Redesigning a nanobody against a Lysinibacillus acyl carrier protein

Target, the acyl carrier protein from Lysinibacillus: MDNNIYEKILNILQEIRPDINFTSSEGLISNEILDSFDVITIISLIMEEFLIKIDVDDITPEYFDSVTNIVTLVQKNINHG

Starting nanobody, numbered sequentially along the chain: QVQLQESGGGLVQPGGSLRLSCAASGSIFSNDVVGWYRQAPGKQREPVAISLGEVITAYAEPVKGRFTISRDNAQNKVYLQMNSLKPEDTAVYYCWLLNARTGRESWGQGTQVTVSS

Predicted complex (target, then binder):
Amino acid sequence: MDNNIYEKILNILQEIRPDINFTSSEGLISNEILDSFDVITIISLIMEEFLIKIDVDDITPEYFDSVTNIVTLVQKNINHG
Amino acid sequence: QVQLQESGGGLVQPGGSLRLSCAASGSIFSNDVVGWYRQAPGKQREPVAISLGEVITAYAEPVKGRFTISRDNAQNKVYLQMNSLKPEDTAVYYCWLLNARTGRESWGQGTQVTVSS
Repeated sequence: MDNNIYEKILNILQEIRPDINFTSSEGLISNEILDSFDVITIISLIMEEFLIKIDVDDITPEYFDSVTNIVTLVQKNINHG
Repeated sequence: QVQLQESGGGLVQPGGSLRLSCAASGSIFSNDVVGWYRQAPGKQREPVAISLGEVITAYAEPVKGRFTISRDNAQNKVYLQMNSLKPEDTAVYYCWLLNARTGRESWGQGTQVTVSS
């Protein structure tokens, strides 16, 4: 996992939800830690931070269920750019 | 900084409808999020509806199917169509914008919606 991408994503998450310790949290969607408003805000900041577009079909609970999965989604879209 | 100004609030009977409007003082960029929050007396401000572009939207569960967020791209305006209003919808409604480049939020002054017989 690219530590630079991971750290940038972690910073985005902490800005949106400073009440959550994302380094120790799992099941962000499946345990209802993040809601739909959080997810849309995360997508907005990620697309701008990494200068990528995220296909609406890739906006799935599975991709947003962990920091690692969010990193995977970002890496997928950087490599296609 | 973008300034936001709401209009369209008022007093309405249960089951009625209102359309809120929000005018932005400048451009809303493609990755920016726009939306509506509300704050009822004695409660914390809560999100109601947000939009990223025209397609990606989220709604608070109590308003799903009754409220619709939309945007007029030519005029940099955001709307909230509120149908089947209930007394529980009584609140000050705030227009909100998240600038994706800076992470800065902008808030309107709020418009009062009162649903009462």

Structures and changes in binding were all computed predictions, and none was checked by experiment.

1. The first candidate carried V33F+Y59W. The nanobody's V33, in CDR1, rested against the target's I40, while Y59 in CDR2 only grazed the target's F37. The pair scored far below the starting design, and no reliable complex emerged. Both replacements added bulk, so crowding was plausible, though neither could be blamed alone.

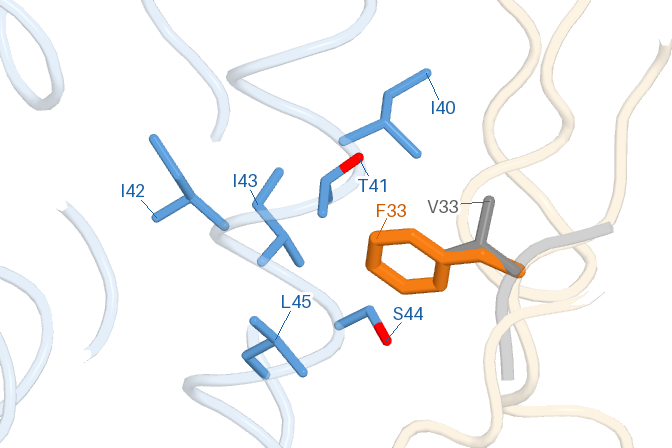
V33F overlaid on the earlier pose near target residues I40 to L45, with the old side chain gray, the new one orange and the target blue. These views use one predicted model apiece and draw its polar contacts as dashes; a bond that most other predictions lack is treated as absent in the text.

2. V33P+T57R changed the valine lying on the target's I40 and a CDR2 threonine that brushed the same residue. This candidate ranked better and became the current lead. P33 reached the target's S44 as well as I40, while R57 stayed peripheral. Nearby, the nanobody's V55 took over from its I56 against the target's V56, and A58 gained I40, although L52 lost the target's M47 and L98 slipped from L45. The gain may have reflected this reseating as much as either side chain.

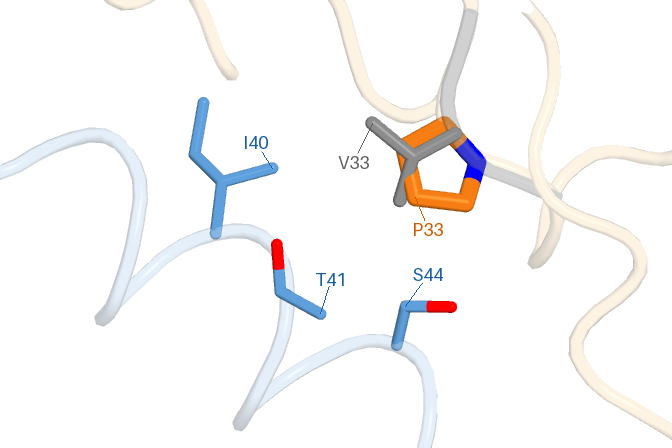
V33P beside target residues I40, T41 and S44.

3. L98F+R101N altered CDR3, where L98 lightly touched the target's T41 and L45, and R101 lay against its E48. The predicted loss was large, and the candidate could not be docked with confidence. The ring may have been too big, or the loss of positive charge beside E48 may have mattered.

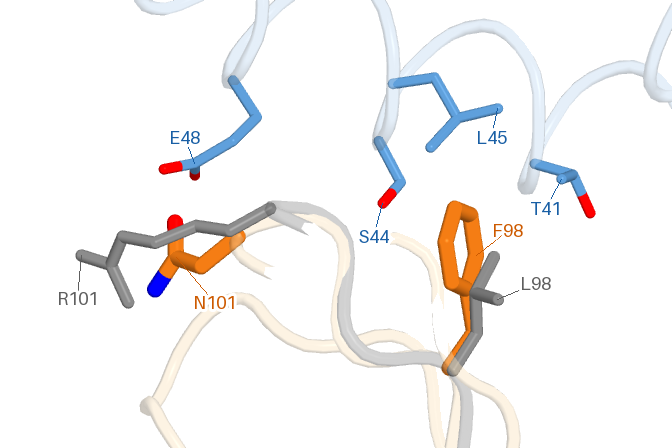
L98F and R101N overlaid on the earlier pose, with target residues T41, S44, L45 and E48.

4. Next came P33T+I50L+Y59E. P33 contacted the target's I40 and S44, I50 in CDR2 covered F37 and I40, and Y59 skimmed S36 and F37. The candidate was far inferior by the score and had no dependable binding mode. Reshaping both hydrophobic contacts with I40 could have been responsible, as could adding a carboxylate near an acidic target.

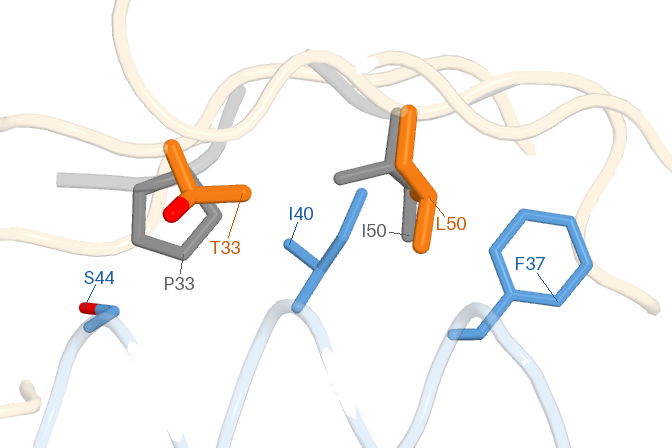
P33T and I50L overlaid on the earlier pose, with target residues F37, I40 and S44.

5. P33L+N99T replaced the proline on the target's I40 and S44, along with a CDR3 asparagine that made no lasting contact. It scored far above the current lead and took its place. L33 spanned the target's I40, T41 and S44. The nanobody's N31 settled against E48 and L52 recovered M47, while R101 stopped packing on E48. Leucine probably filled the space against this helix more completely, though T99, still away from the target, could have helped shape its loop.

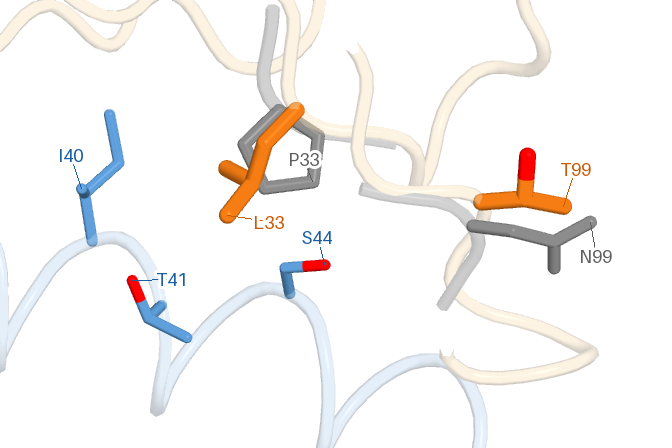
P33L and N99T, with target residues I40, T41 and S44.

6. S30Y+N31T+L52W followed. In CDR1, S30 had no steady partner, but N31 made a backbone hydrogen bond to the target's S44, hydrogen-bonded to E48, and lay against M47 and E48. L52 in CDR2 nestled among the target's I40, I43, S44 and M47. The candidate ranked far worse, with no trustworthy pose. Threonine may have fallen short of E48, and tryptophan may have overfilled the leucine's site.

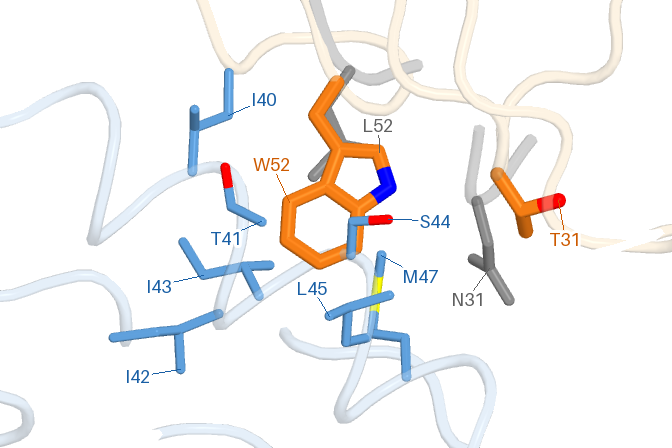
N31T and L52W overlaid on the earlier pose, with target residues I40 to L45 and M47.

7. In I50L+A100S, the outgoing isoleucine covered the target's F37 and I40, and the CDR3 alanine sat against its E48. A large predicted loss followed. Yet L50 kept the same partners, and S100 touched both L45 and E48, so the contacts did not explain the drop.

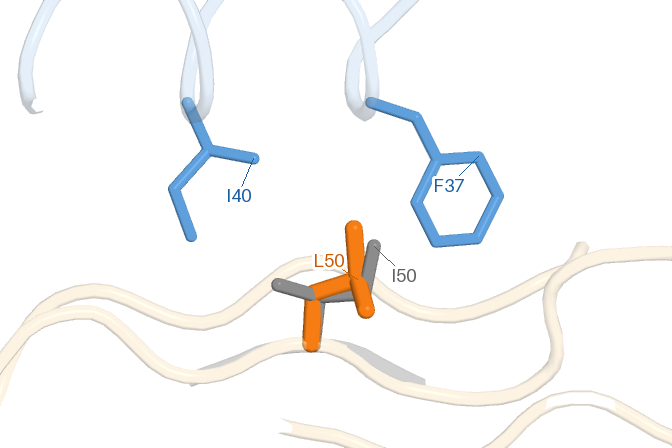
I50L against target residues F37 and I40.

8. S51G+R101K changed a CDR2 serine at the edge of the target's I40 and the arginine that formed a salt bridge with its E48. The score was essentially unchanged, and the current lead stayed. G51 remained marginal, and K101 only brushed E48. That particular salt bridge therefore seemed dispensable, at least with the positive charge retained.

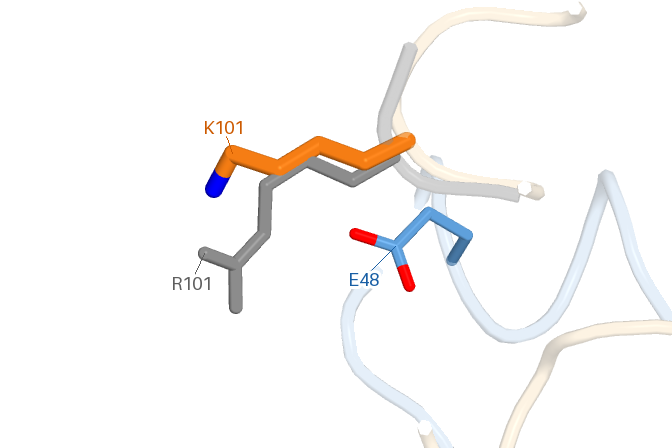
R101K beside the target's E48.

9. S51K+Y59N involved residues with only glancing contacts, S51 with the target's I40 and Y59 with its S36 and F37. The candidate scored far below the current lead. The new residues were just as peripheral, and R101 even regained its packing on E48. The cause may have lain in how these positions supported CDR2, since the contacts offered no explanation.

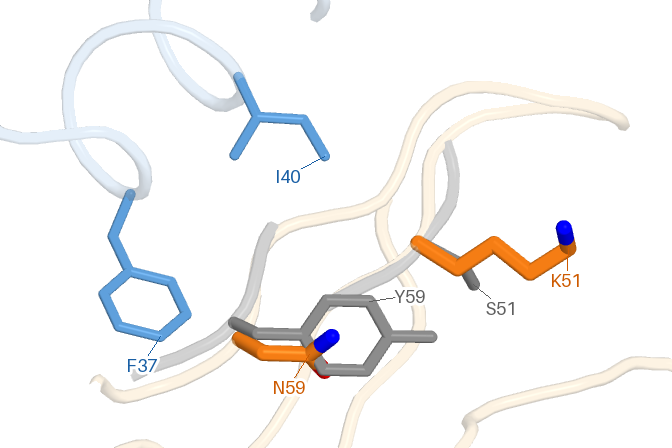
S51K and Y59N, with target residues F37 and I40.

10. L52I+R57T swapped the leucine among the target's I40, I43, S44 and M47 for its isomer and restored the original threonine at the fringe of I40. It was far inferior by the score, and its placement was uncertain. Branching closer to the backbone may have spoiled the fit at 52, although the loss of R57 could also have contributed.

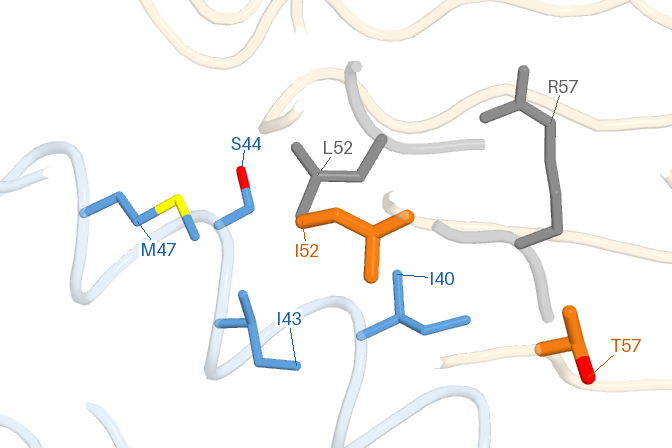
L52I and R57T, with target residues I40, I43, S44 and M47.

11. N31T+L33G+A100P removed the asparagine bonded to the target's S44 and E48, the leucine across I40, T41 and S44, and the alanine against E48. This candidate ranked far worse and yielded no convincing complex. Glycine presumably left a gap, threonine may have lost the bond to E48, and proline could have distorted CDR3.

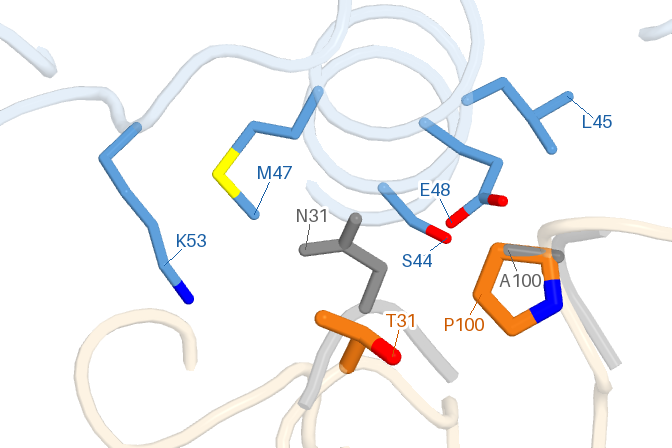
N31T and A100P overlaid on the earlier pose, with target residues S44, L45, M47, E48 and K53.

12. I50R+G53N+G103R replaced the isoleucine on the target's F37 and I40, plus glycines in CDR2 and CDR3 that had no stable contact. The result was a predicted gain, and it became the current lead. R50 kept the packing on F37 and I40 while hydrogen-bonding to the F37 backbone and to T41. R103 formed salt bridges with the target's E15 and E49, R101 packed on E48 again, and N53 stayed clear. Arginine likely suited position 50 because its aliphatic stem could cover hydrophobic surface while its tip reached polar groups.

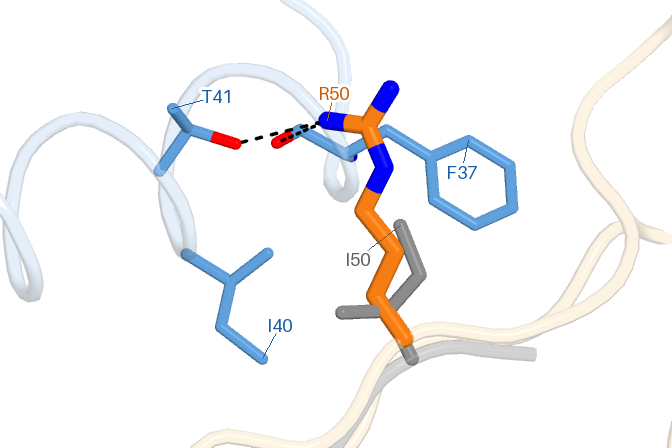
I50R with target residues F37, I40 and T41.

13. R50I+R103G reverted both arginines, one bonded to the target's F37 and T41 and the other paired with its E15 and E49, while keeping N53. The predicted loss was large, and no pose was well supported. N53 alone was thus insufficient, which pointed to one or both arginines as the source of the previous gain.

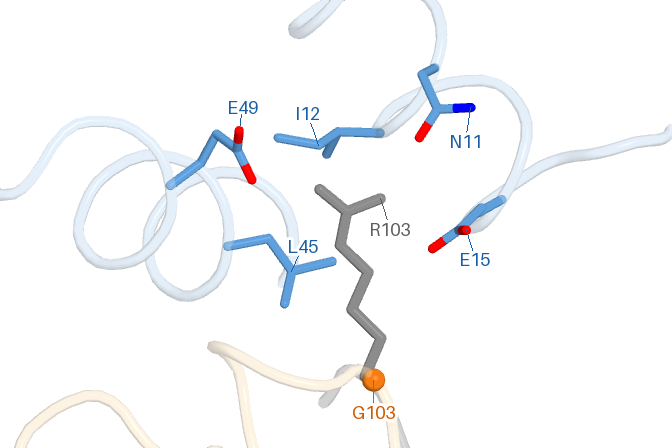
R103G overlaid on the earlier pose, with target residues N11, I12, E15, L45 and E49.

14. L33N+S51G+R103F changed the leucine now lying on the target's I40 and T41, the serine grazing I40, and the arginine bridging E15 and E49. It scored far below the current lead. N33 hydrogen-bonded to T41 and touched S44 but left I40, and F103 lay against E15 and L45 without the charge. The nanobody's L52 also lost I40 and I43, and its framework A60 lost F37. Since S51G had seemed harmless in candidate 8, weaker hydrophobic packing and the missing salt bridges were the likelier causes.

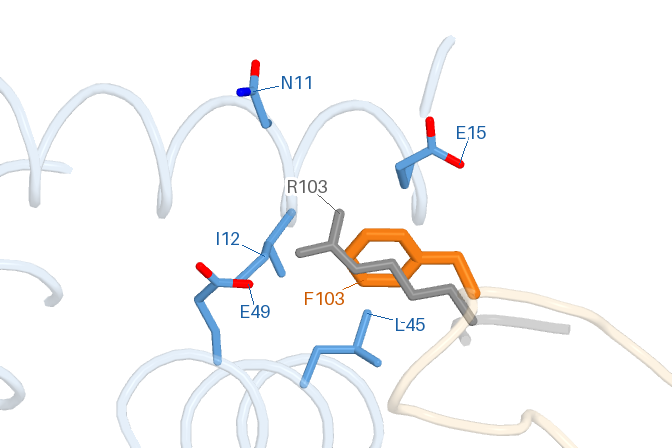
R103F with target residues N11, I12, E15, L45 and E49.

15. R50W+A100G exchanged the arginine engaging the target's F37, I40 and T41 and the alanine against its E48. The candidate ranked far worse. W50 still covered F37 and I40 but lacked the hydrogen bonds, and G100 hardly reached E48. The nanobody's N31 also lost its backbone bond to S44 and its packing on M47 and E48, suggesting that the disturbance had spread to CDR1.

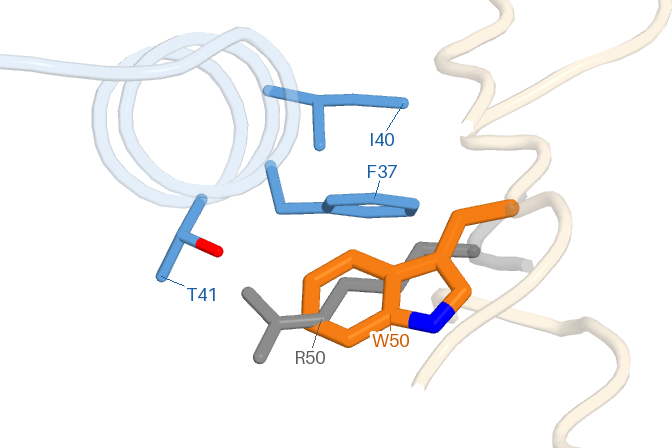
R50W with target residues F37, I40 and T41.

16. Y59L+A100G replaced the tyrosine skimming the target's S36 and F37 and, again, the alanine on E48. This pair was also far inferior by the score. L59 stayed marginal, G100 largely withdrew from E48, and L52 lost the target's I43. The alanine's methyl group may have supplied useful packing or steadied the loop, but every change at 100 or 59 so far had come with another replacement.

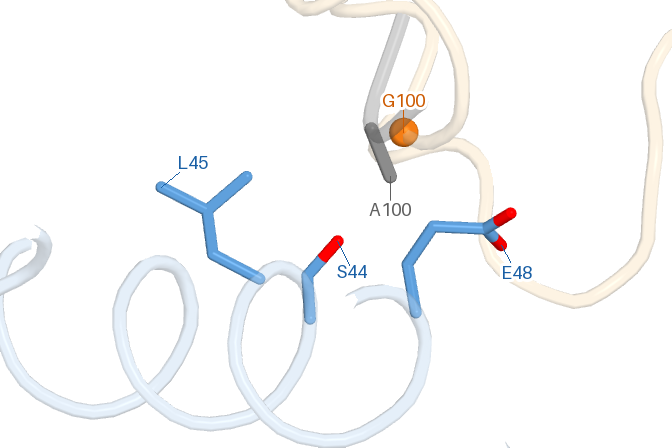
A100G near target residues S44, L45 and E48.

17. R57Q+R101K altered one arginine at the margin of the target's I40 and another lying on its E48. The candidate ranked about level with the current lead, which was retained. Q57 and K101 kept the same contacts. Lysine again appeared acceptable at 101, and position 57 did not seem to need a charge.

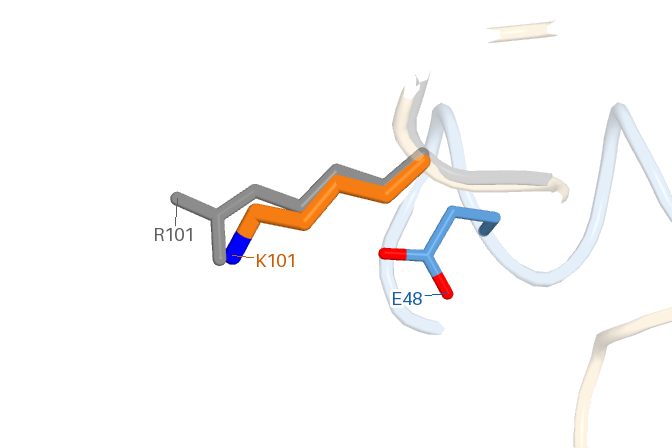
R101K next to the target's E48.

18. L33I+R101D changed the leucine on the target's I40 and T41 and the arginine against E48. It scored below the current lead. I33 touched I40, T41 and S44, while D101 brought its negative charge close to E48. The nanobody's R50 and L52 lost their packing on I40, and N31 its packing on E48. Charge repulsion was a likely contributor, though the branched isoleucine may also have displaced its neighbors.

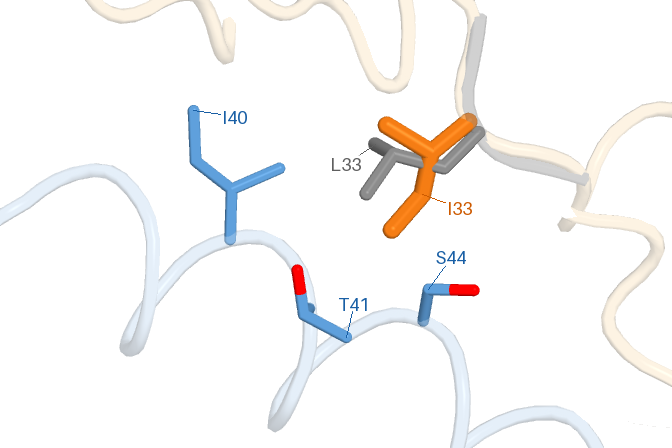
L33I with target residues I40, T41 and S44.

19. L33Y+A100N enlarged the residue on the target's I40 and T41 and the one against its E48. A large predicted loss resulted, with no credible docking. As with phenylalanine in candidate 1, an aromatic ring at 33 may not have fitted, and asparagine could have crowded position 100.

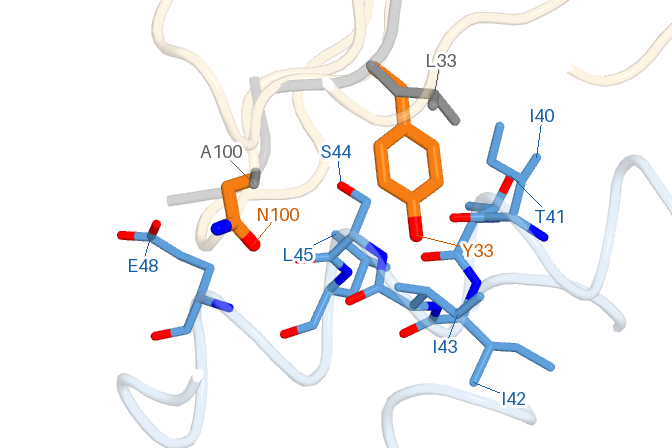
L33Y and A100N overlaid on the earlier pose, with target residues I40 to L45 and E48.

The best design was candidate 12, which carried V33L+I50R+G53N+T57R+N99T+G103R relative to the start. It ranked far better than the starting nanobody, and its interface was predicted with confidence.

Final sequence: QVQLQESGGGLVQPGGSLRLSCAASGSIFSNDLVGWYRQAPGKQREPVARSLNEVIRAYAEPVKGRFTISRDNAQNKVYLQMNSLKPEDTAVYYCWLLTARTRRESWGQGTQVTVSS

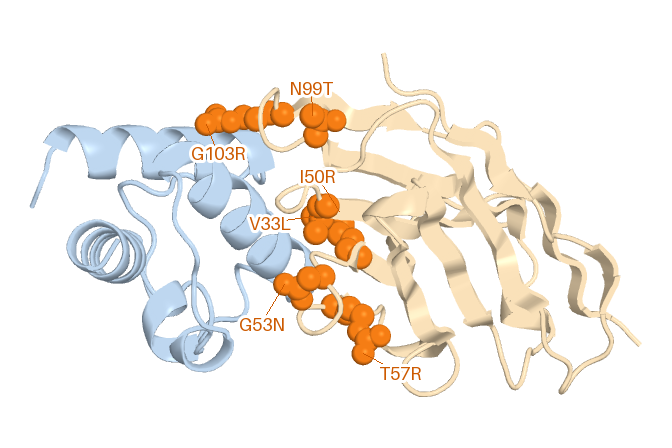
The final complex, with the target pale blue, the nanobody pale orange and the side chains that differ from the start as orange spheres.

The predictions favored close aliphatic packing on the target's helical face from F37 to M47, centered on I40. Leucine served best at nanobody positions 33 and 52, supported by P47, I56, A58 and A60. At 50 they favored arginine, which combined packing with hydrogen bonds to the target's F37 backbone and T41. Toward the acidic edge, they favored N31 bonded to the target's S44 and E48, a small alanine at 100, arginine or lysine at 101, and arginine at 103 reaching E15 and E49.

Candidates fared poorly with aromatic rings at nanobody positions 33, 50, 52, 98 or 103, with glycine or a small polar residue at 33, or with an acid facing the target's E48. Y59 also seemed worth keeping despite its light contact. Because replacements were always made in combination, these preferences remained inferences from the computed patterns.